The starting design, an 86-residue minibinder, was modelled with its first strand paired to a strand of a DUF4176 domain-containing protein from Bacillota.

Target sequence: MKSIGSIVYLADGNQKIMIINVGPVVEKDGKEYYFDYTGCIYPEGVNPEQVYYFNNEDIDEVIFDGYLDDDGKRLIELFTNWKNNKNKKIEKGNVEEFNNSIPRKKGWGFEW

Starting binder sequence: DDDDAGALSIAELLALIRAILRALGLSDPEFQYNPFDDDDGDVTRRIEVRARPADDDDDDIYFVFPTYTFNAATGESSLTLIIIRR

Co-folded model of the target and the binder:
């Protein structure tokens, strides 16, 4: 698990994403899914219109490891314990269900 | 007037928030919350909600940030909503 403030690239994406939350559950239309992370676009930061949910397996490259102390480790431990609880009924989501697309830089100077 | 001394469950809290959003004329809520908490008896839940006006002609998006607290020592609870129109 990566800490809040870590900066990554996602698979199929070329935009830097900063991790801003660990262990979100997203609920829409009576369907609930959990993810490992909530992210925002780096360097712009938190924008409610540009919020991305993803998992460890979606990370292609870690650019920067965020600050991590005992408080951050406790947060990750709480989520990890919840995630591994056999009695939980919330399934893991995937990026395709709650994100229209992974952010990508537009090419410039060329038509395709 | 039941003698309910416990914290709201996350399911009960979301149901209460939905009722409030409907009363405010907001629909189609999308919730984000963390499902885990410390086991010290006190509860603090910060939830993020994205919702739209029920009026189909209105493209506004409302962001709602409920904060729920429960104090195990006193049995007191609170729910505060901050609402931002974008």
């Amino acid at each position: 698990m990566k800490s809040i403030g870590s900066i990554v690239y996602l698979a199929d994406g070329n935009q830097k994403i900063m991790i801003i939350n660990v262990g979100p559950v997203v609920e829409k239309d009576g369907k609930e899914y959990y993810f490992d992370y909530t992210g925002c676009i780096y360097p712009e930061g938190v924008n409610p219109e540009q919020v991305y949910y993803f998992n460890n397996e979606d990370i292609d490259e870690v650019i920067f490891d965020g600050y991590l102390d005992d408080d951050g480790k406790r947060l990750i431990e709480l989520f990890t314990n919840w995630k591994n609880n056999k009695n939980k009924k919330i399934e893991k989501g995937n990026v395709e269900e709650f994100n229209n697309s992974i952010p990508r830089k537009k090419g410039w100077g060329f038509e395709w | 007037d039941d003698d309910d001394a416990g914290a709201l469950s996350i399911a009960e809290l979301l149901a209460l928030i939905r009722a409030i959003l409907r009363a405010l004329g907001l629909s189609d809520p999308e919730f984000q919350y963390n499902p885990f908490d410390d086991d010290d008896g006190d509860v603090t839940r910060r939830i993020e909600v994205r919702a739209r006006p029920a009026d189909d002609d209105d493209d506004d998006i409302y962001f709602v940030f409920p904060t729920y607290t429960f104090n195990a020592a006193t049995g007191e609870s609170s729910l505060t909503l901050i609402i931002i129109r974008r």

All structures and binding outcomes here were computer predictions, not measurements.

Binder F31 and Y33 made backbone hydrogen bonds with target E27 and V25. In the following binder loop, N34 hydrogen-bonded to target N21, V22 and G23, while P35 and F36 rested on a hydrophobic patch including target L75, L78, F79 and W82. Binder R18, D38 and R86 formed salt bridges with target E27, R74 and E49, respectively. Each candidate was built on and compared with the template, the best design so far, initially this one.

Scored E30R, in the binder's first strand. Verdict: a predicted loss. E30 had packed against target K28, whereas arginine only grazed target E27. A positive charge beside that lysine may have been unwelcome.

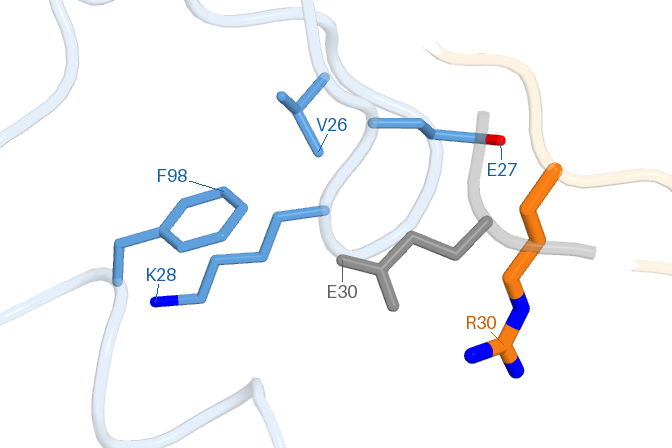
E30R near target E27 and K28, with the old side chain gray, the new one orange and target residues blue. In every panel, a dashed line is a polar contact in that particular model; the discussion ignores those that don't recur across predictions.

R50Y, in the binder's second strand, was predicted to be unfavorable. Arginine had only brushed target P48. Tyrosine packed against target P48 and V51, and binder D28 and E30 gained hydrogen bonds, but D28 also came near the like charge of target D29. The added contact did not pay off.

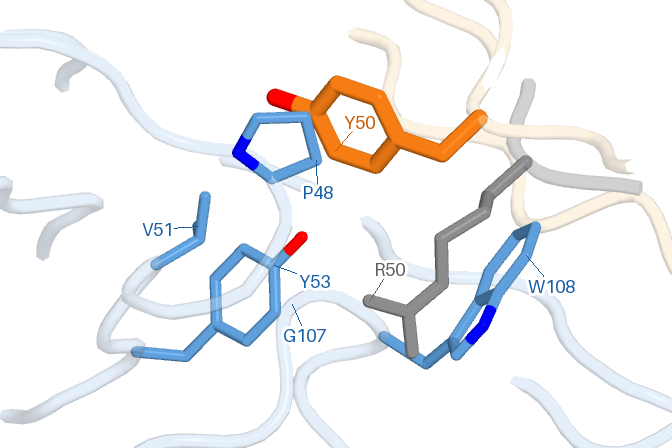
R50Y with target P48, V51 and Y53.

The R50V variant was expected to bind about as tightly as the template. Valine made no lasting target contact, so arginine's light touch on target P48 appeared dispensable. The template was kept.

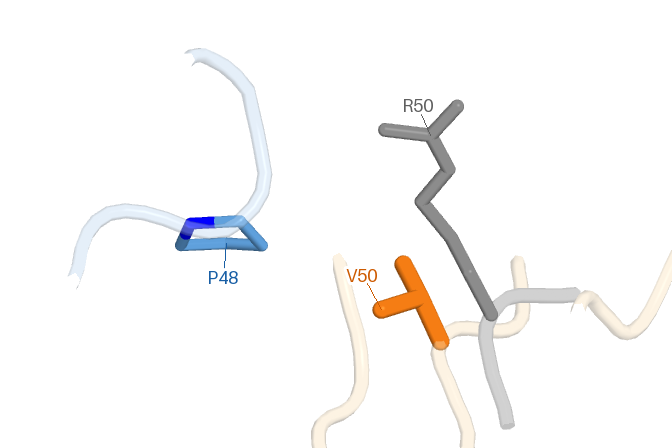
R50V beside target P48.

Scored F31Y, in the first strand. Verdict: a predicted loss. Tyrosine kept the backbone bond and packing with target E27 and added a hydrogen bond to target E32, against which binder Y33 now packed. However, binder R18 lost its salt bridge with E27, which may have outweighed those gains.

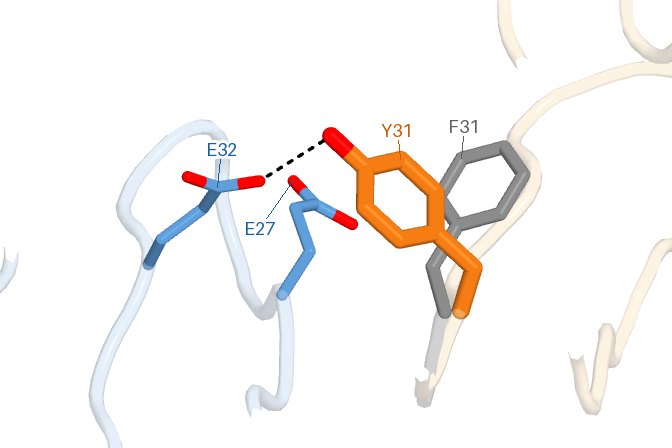
F31Y with target E27 and E32.

E30P was computed to be strongly unfavorable. Where glutamate had leaned on target K28, proline left the binder with no reliable placement. Proline restricts the backbone and lacks an amide hydrogen, so it plausibly distorted the pairing strand.

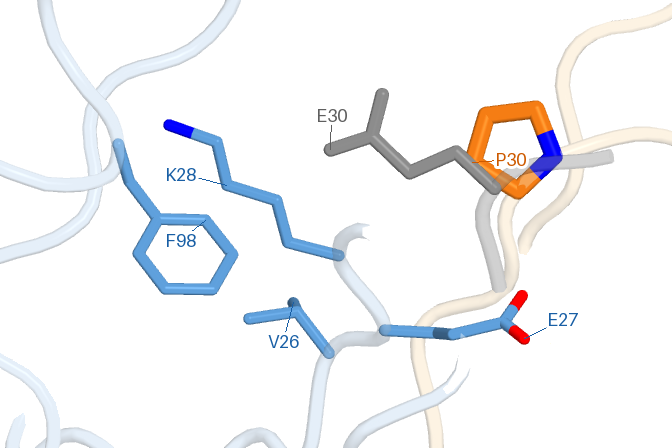
E30P near target V26, E27 and K28.

The E30M/D42N variant was predicted to bind more tightly and became the template. Methionine kept the packing on target K28 and reached V26 and F110, hydrophobic partners suited to its flexible, nonpolar chain. Binder loop position 42 made no stable contact before or after. Binder D28 gained a salt bridge with target K28, though it also approached target D29. The contacts pointed toward methionine, but this candidate could not separate the two mutations.

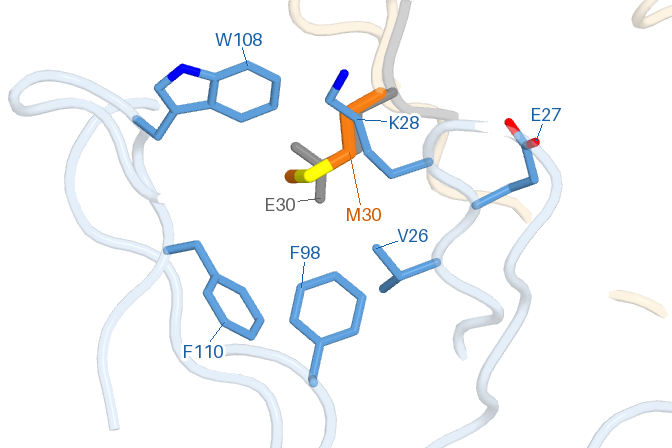
E30M with target V26, K28 and F110.

Scored P29Q/R50N. Verdict: a predicted loss. In the loop before the binder's first strand, glutamine touched the target only lightly, as proline had. Asparagine lost the hydrogen bond that R50 made to target P48's backbone in this template. Binder D28 also gave up its salt bridge with target K28 and moved from one like charge, target D29, to another, E27. Neither mutation could be blamed individually.

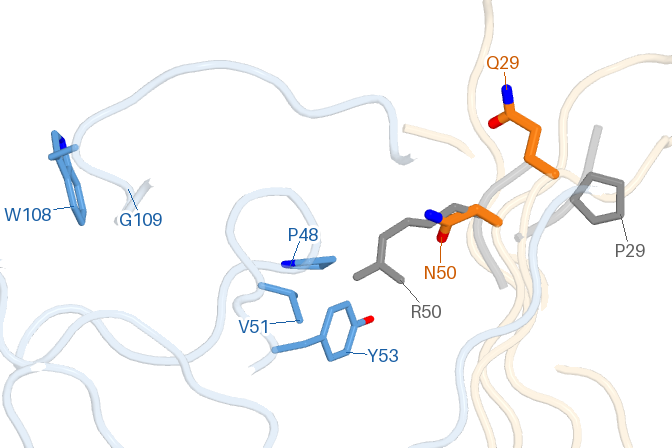
R50N and P29Q, with target P48, V51 and Y53.

R50K had essentially no predicted effect, and the template stayed. Lysine retained the positive charge but lost the hydrogen bond to target P48 and found no lasting partner. As with valine, arginine's contact seemed to count for little.

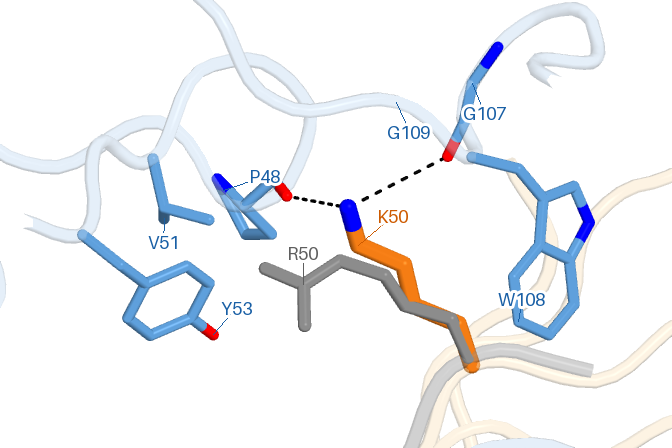
R50K near target P48, V51 and Y53.

The F31V/Q32N variant was expected to bind far less tightly than the template. In the first strand, F31 had paired with and packed against target E27, while Q32 had packed against target P24 and Y53 and hydrogen-bonded to the latter. With both side chains shortened, the binder could not be placed with confidence. Too little packing may have remained, though the responsible mutation was unclear.

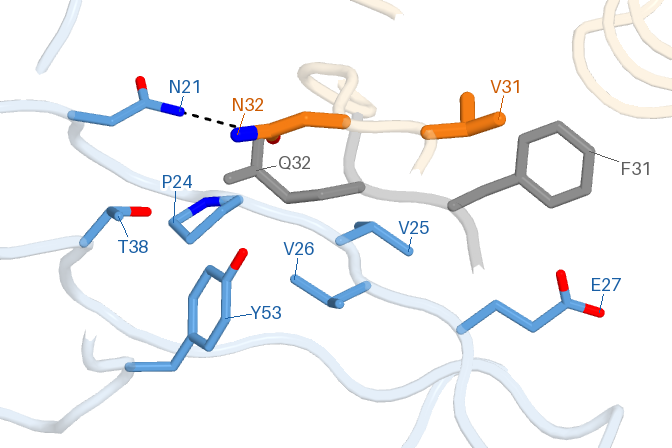
F31V and Q32N with target P24, E27 and Y53.

Scored I61R, in the binder's third strand. Verdict: a predicted gain, and it became the template. Isoleucine had made no lasting target contact. Arginine packed against the target's C-terminal W112 and hydrogen-bonded to its backbone, and binder F63 also gained packing on that tryptophan. A long chain with a hydrogen-donating tip apparently suited a residue offering both a broad ring and backbone oxygens.

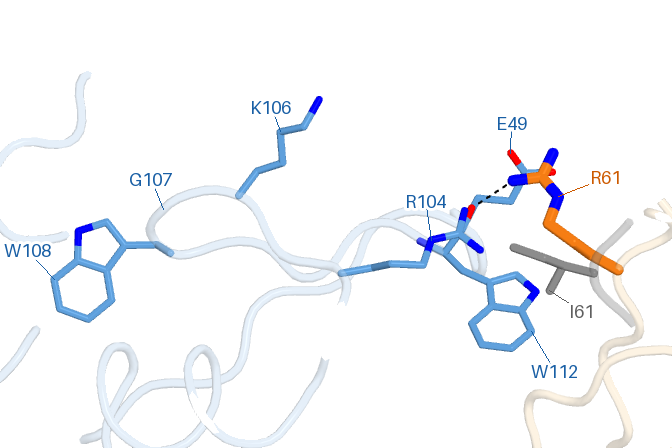
I61R with target E49, W108 and W112.

F36H, in the loop after the first strand, was predicted to be strongly unfavorable. Phenylalanine had packed against target G23, L75, L78 and F79, and histidine retained only L78. The smaller, more polar ring was probably a poor match for this hydrophobic patch.

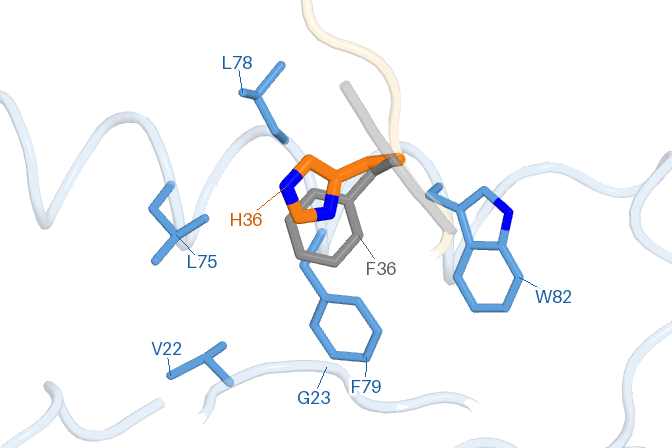
F36H with target G23, L75, L78 and F79.

The P35R variant, in the same loop, was expected to bind much less tightly. Arginine kept proline's packing on target V25 and W82 and added I90, but binder N34 lost its hydrogen bond to target N21. Proline's rigidity may have positioned its neighbor, and a charge was likely ill suited to these nonpolar surroundings.

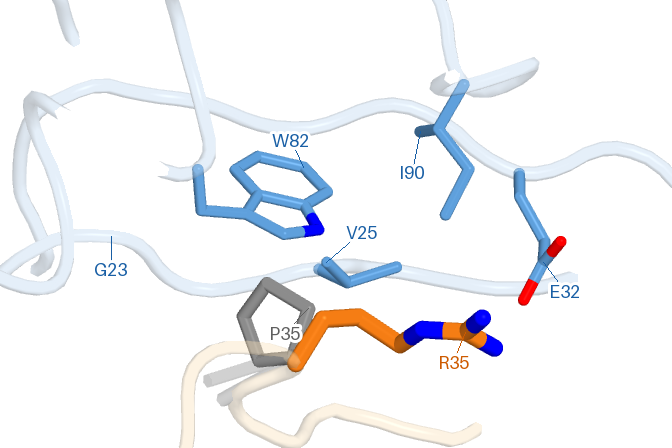
P35R with target V25, W82 and I90.

Scored M30E/N42D, which restored the starting residues at both positions. Verdict: a large predicted loss. In this template, methionine packed against target V26, K28, F98 and F110. Glutamate kept only K28, albeit with a salt bridge, and position 42 still had no stable contact. Binder Q32 gained a hydrogen bond to target T38, while binder D28 lost a backbone hydrogen bond with target K28. The new polar contacts seemingly could not replace the hydrophobic packing, although two mutations again came together.

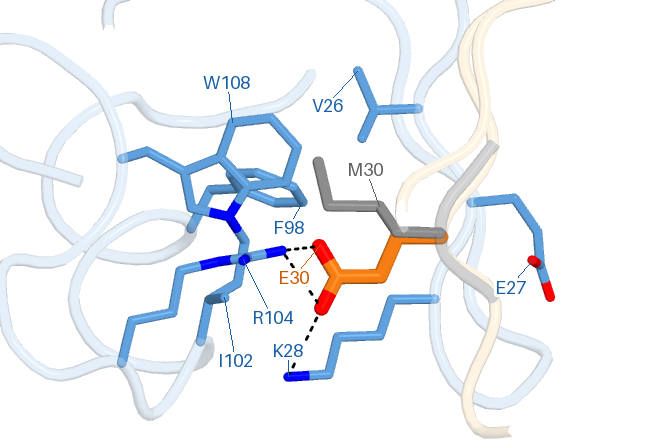
M30E with target V26, K28 and F98.

D37F, also in the loop after the first strand, was computed to be strongly unfavorable. Aspartate had merely grazed target L78. Phenylalanine packed against target L75 and L78, and binder F36 gained contact with target W82. These added contacts did not explain the loss.

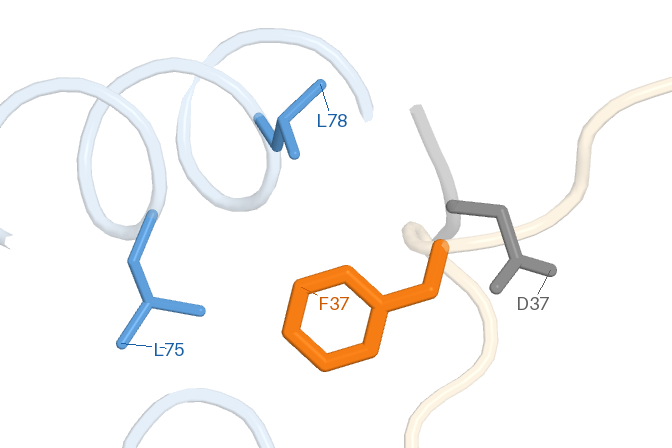
D37F with target L75 and L78.

The N34P/D37E variant was predicted to bind far less tightly. Binder N34 had hydrogen-bonded to target N21 and the backbone of V22 and G23, whereas proline, unable to donate such bonds, only brushed G23. Glutamate lost D37's light touch on target L78. Binder F36 also lost its packing on G23, though binder R50 gained some on target V51. The missing asparagine network was the likelier cause, but it was not isolated.

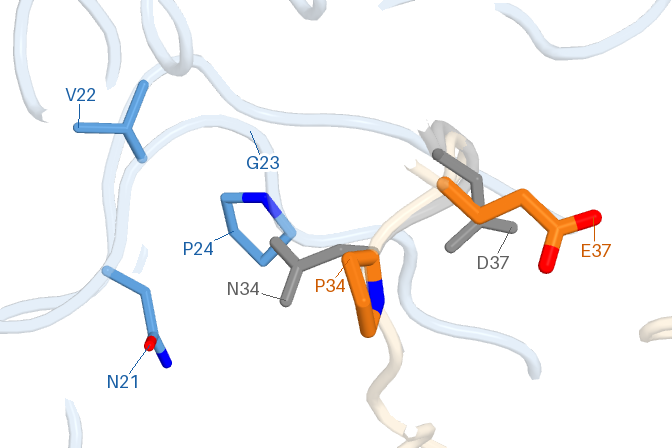
N34P and D37E with target N21, V22 and G23.

Scored M30L. Verdict: a predicted loss. Leucine kept the packing on target V26 and K28 but missed F98 and F110, and a new hydrogen bond from binder Q32 to target T38 did not compensate. This single mutation supported a role for methionine itself, suggesting that reach mattered as well as hydrophobicity.

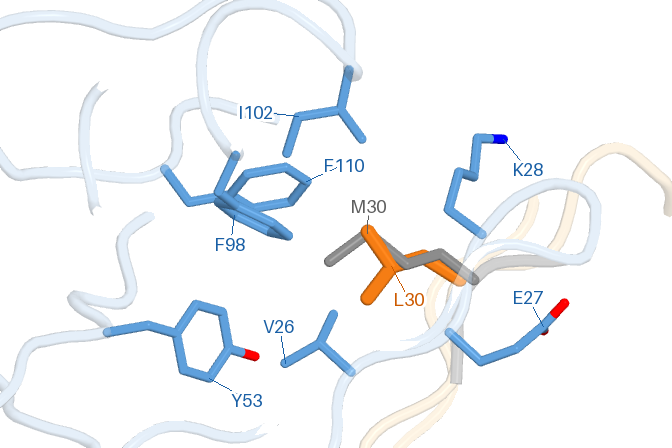
M30L with target V26, K28, F98 and F110.

F31M was predicted to be unfavorable. Methionine preserved the backbone hydrogen bond with target E27 but lost phenylalanine's packing against it. Taken with the tyrosine result, this suggested a preference for a plain aromatic ring.

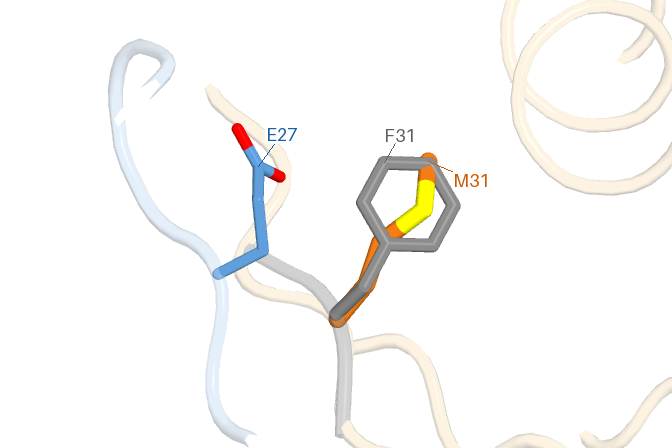
F31M beside target E27.

The best design overall carried E30M/D42N/I61R. It had a confidently modelled interface and was predicted to bind far better than the start.

Final binder sequence: DDDDAGALSIAELLALIRAILRALGLSDPMFQYNPFDDDDGNVTRRIEVRARPADDDDDDRYFVFPTYTFNAATGESSLTLIIIRR

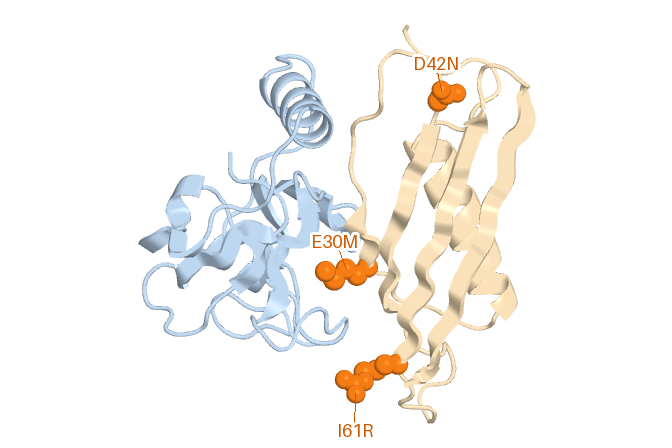
The whole final complex, with the target pale blue, the binder pale orange and side chains differing from the start as orange spheres.

For this target, the predictions favored backbone pairing of binder F31 and Y33 with target E27 and V25, with phenylalanine at 31 and Q32 against target P24 and Y53. In the adjoining binder loop, they favored hydrogen-bonding asparagine at 34, rigid proline at 35 and a large nonpolar ring at 36 for target L75, L78 and F79. Binder position 30 did best with long, unbranched methionine reaching target V26, F98 and F110, and position 61 with arginine against target W112. Salt bridges from binder R18 to target E27, and from binder D38 and D39 to target R74, were present in the final model, though those binder residues were never mutated. Binder position 50 tolerated valine or lysine on earlier templates, and N42 had no demonstrated role.

The predictions argued against proline or charge at binder position 30, shortening 31 and 32 together, disturbing the loop at 34 to 36, and adding the aromatic rings tried at 37 and 50, where more contact came with weaker predicted binding.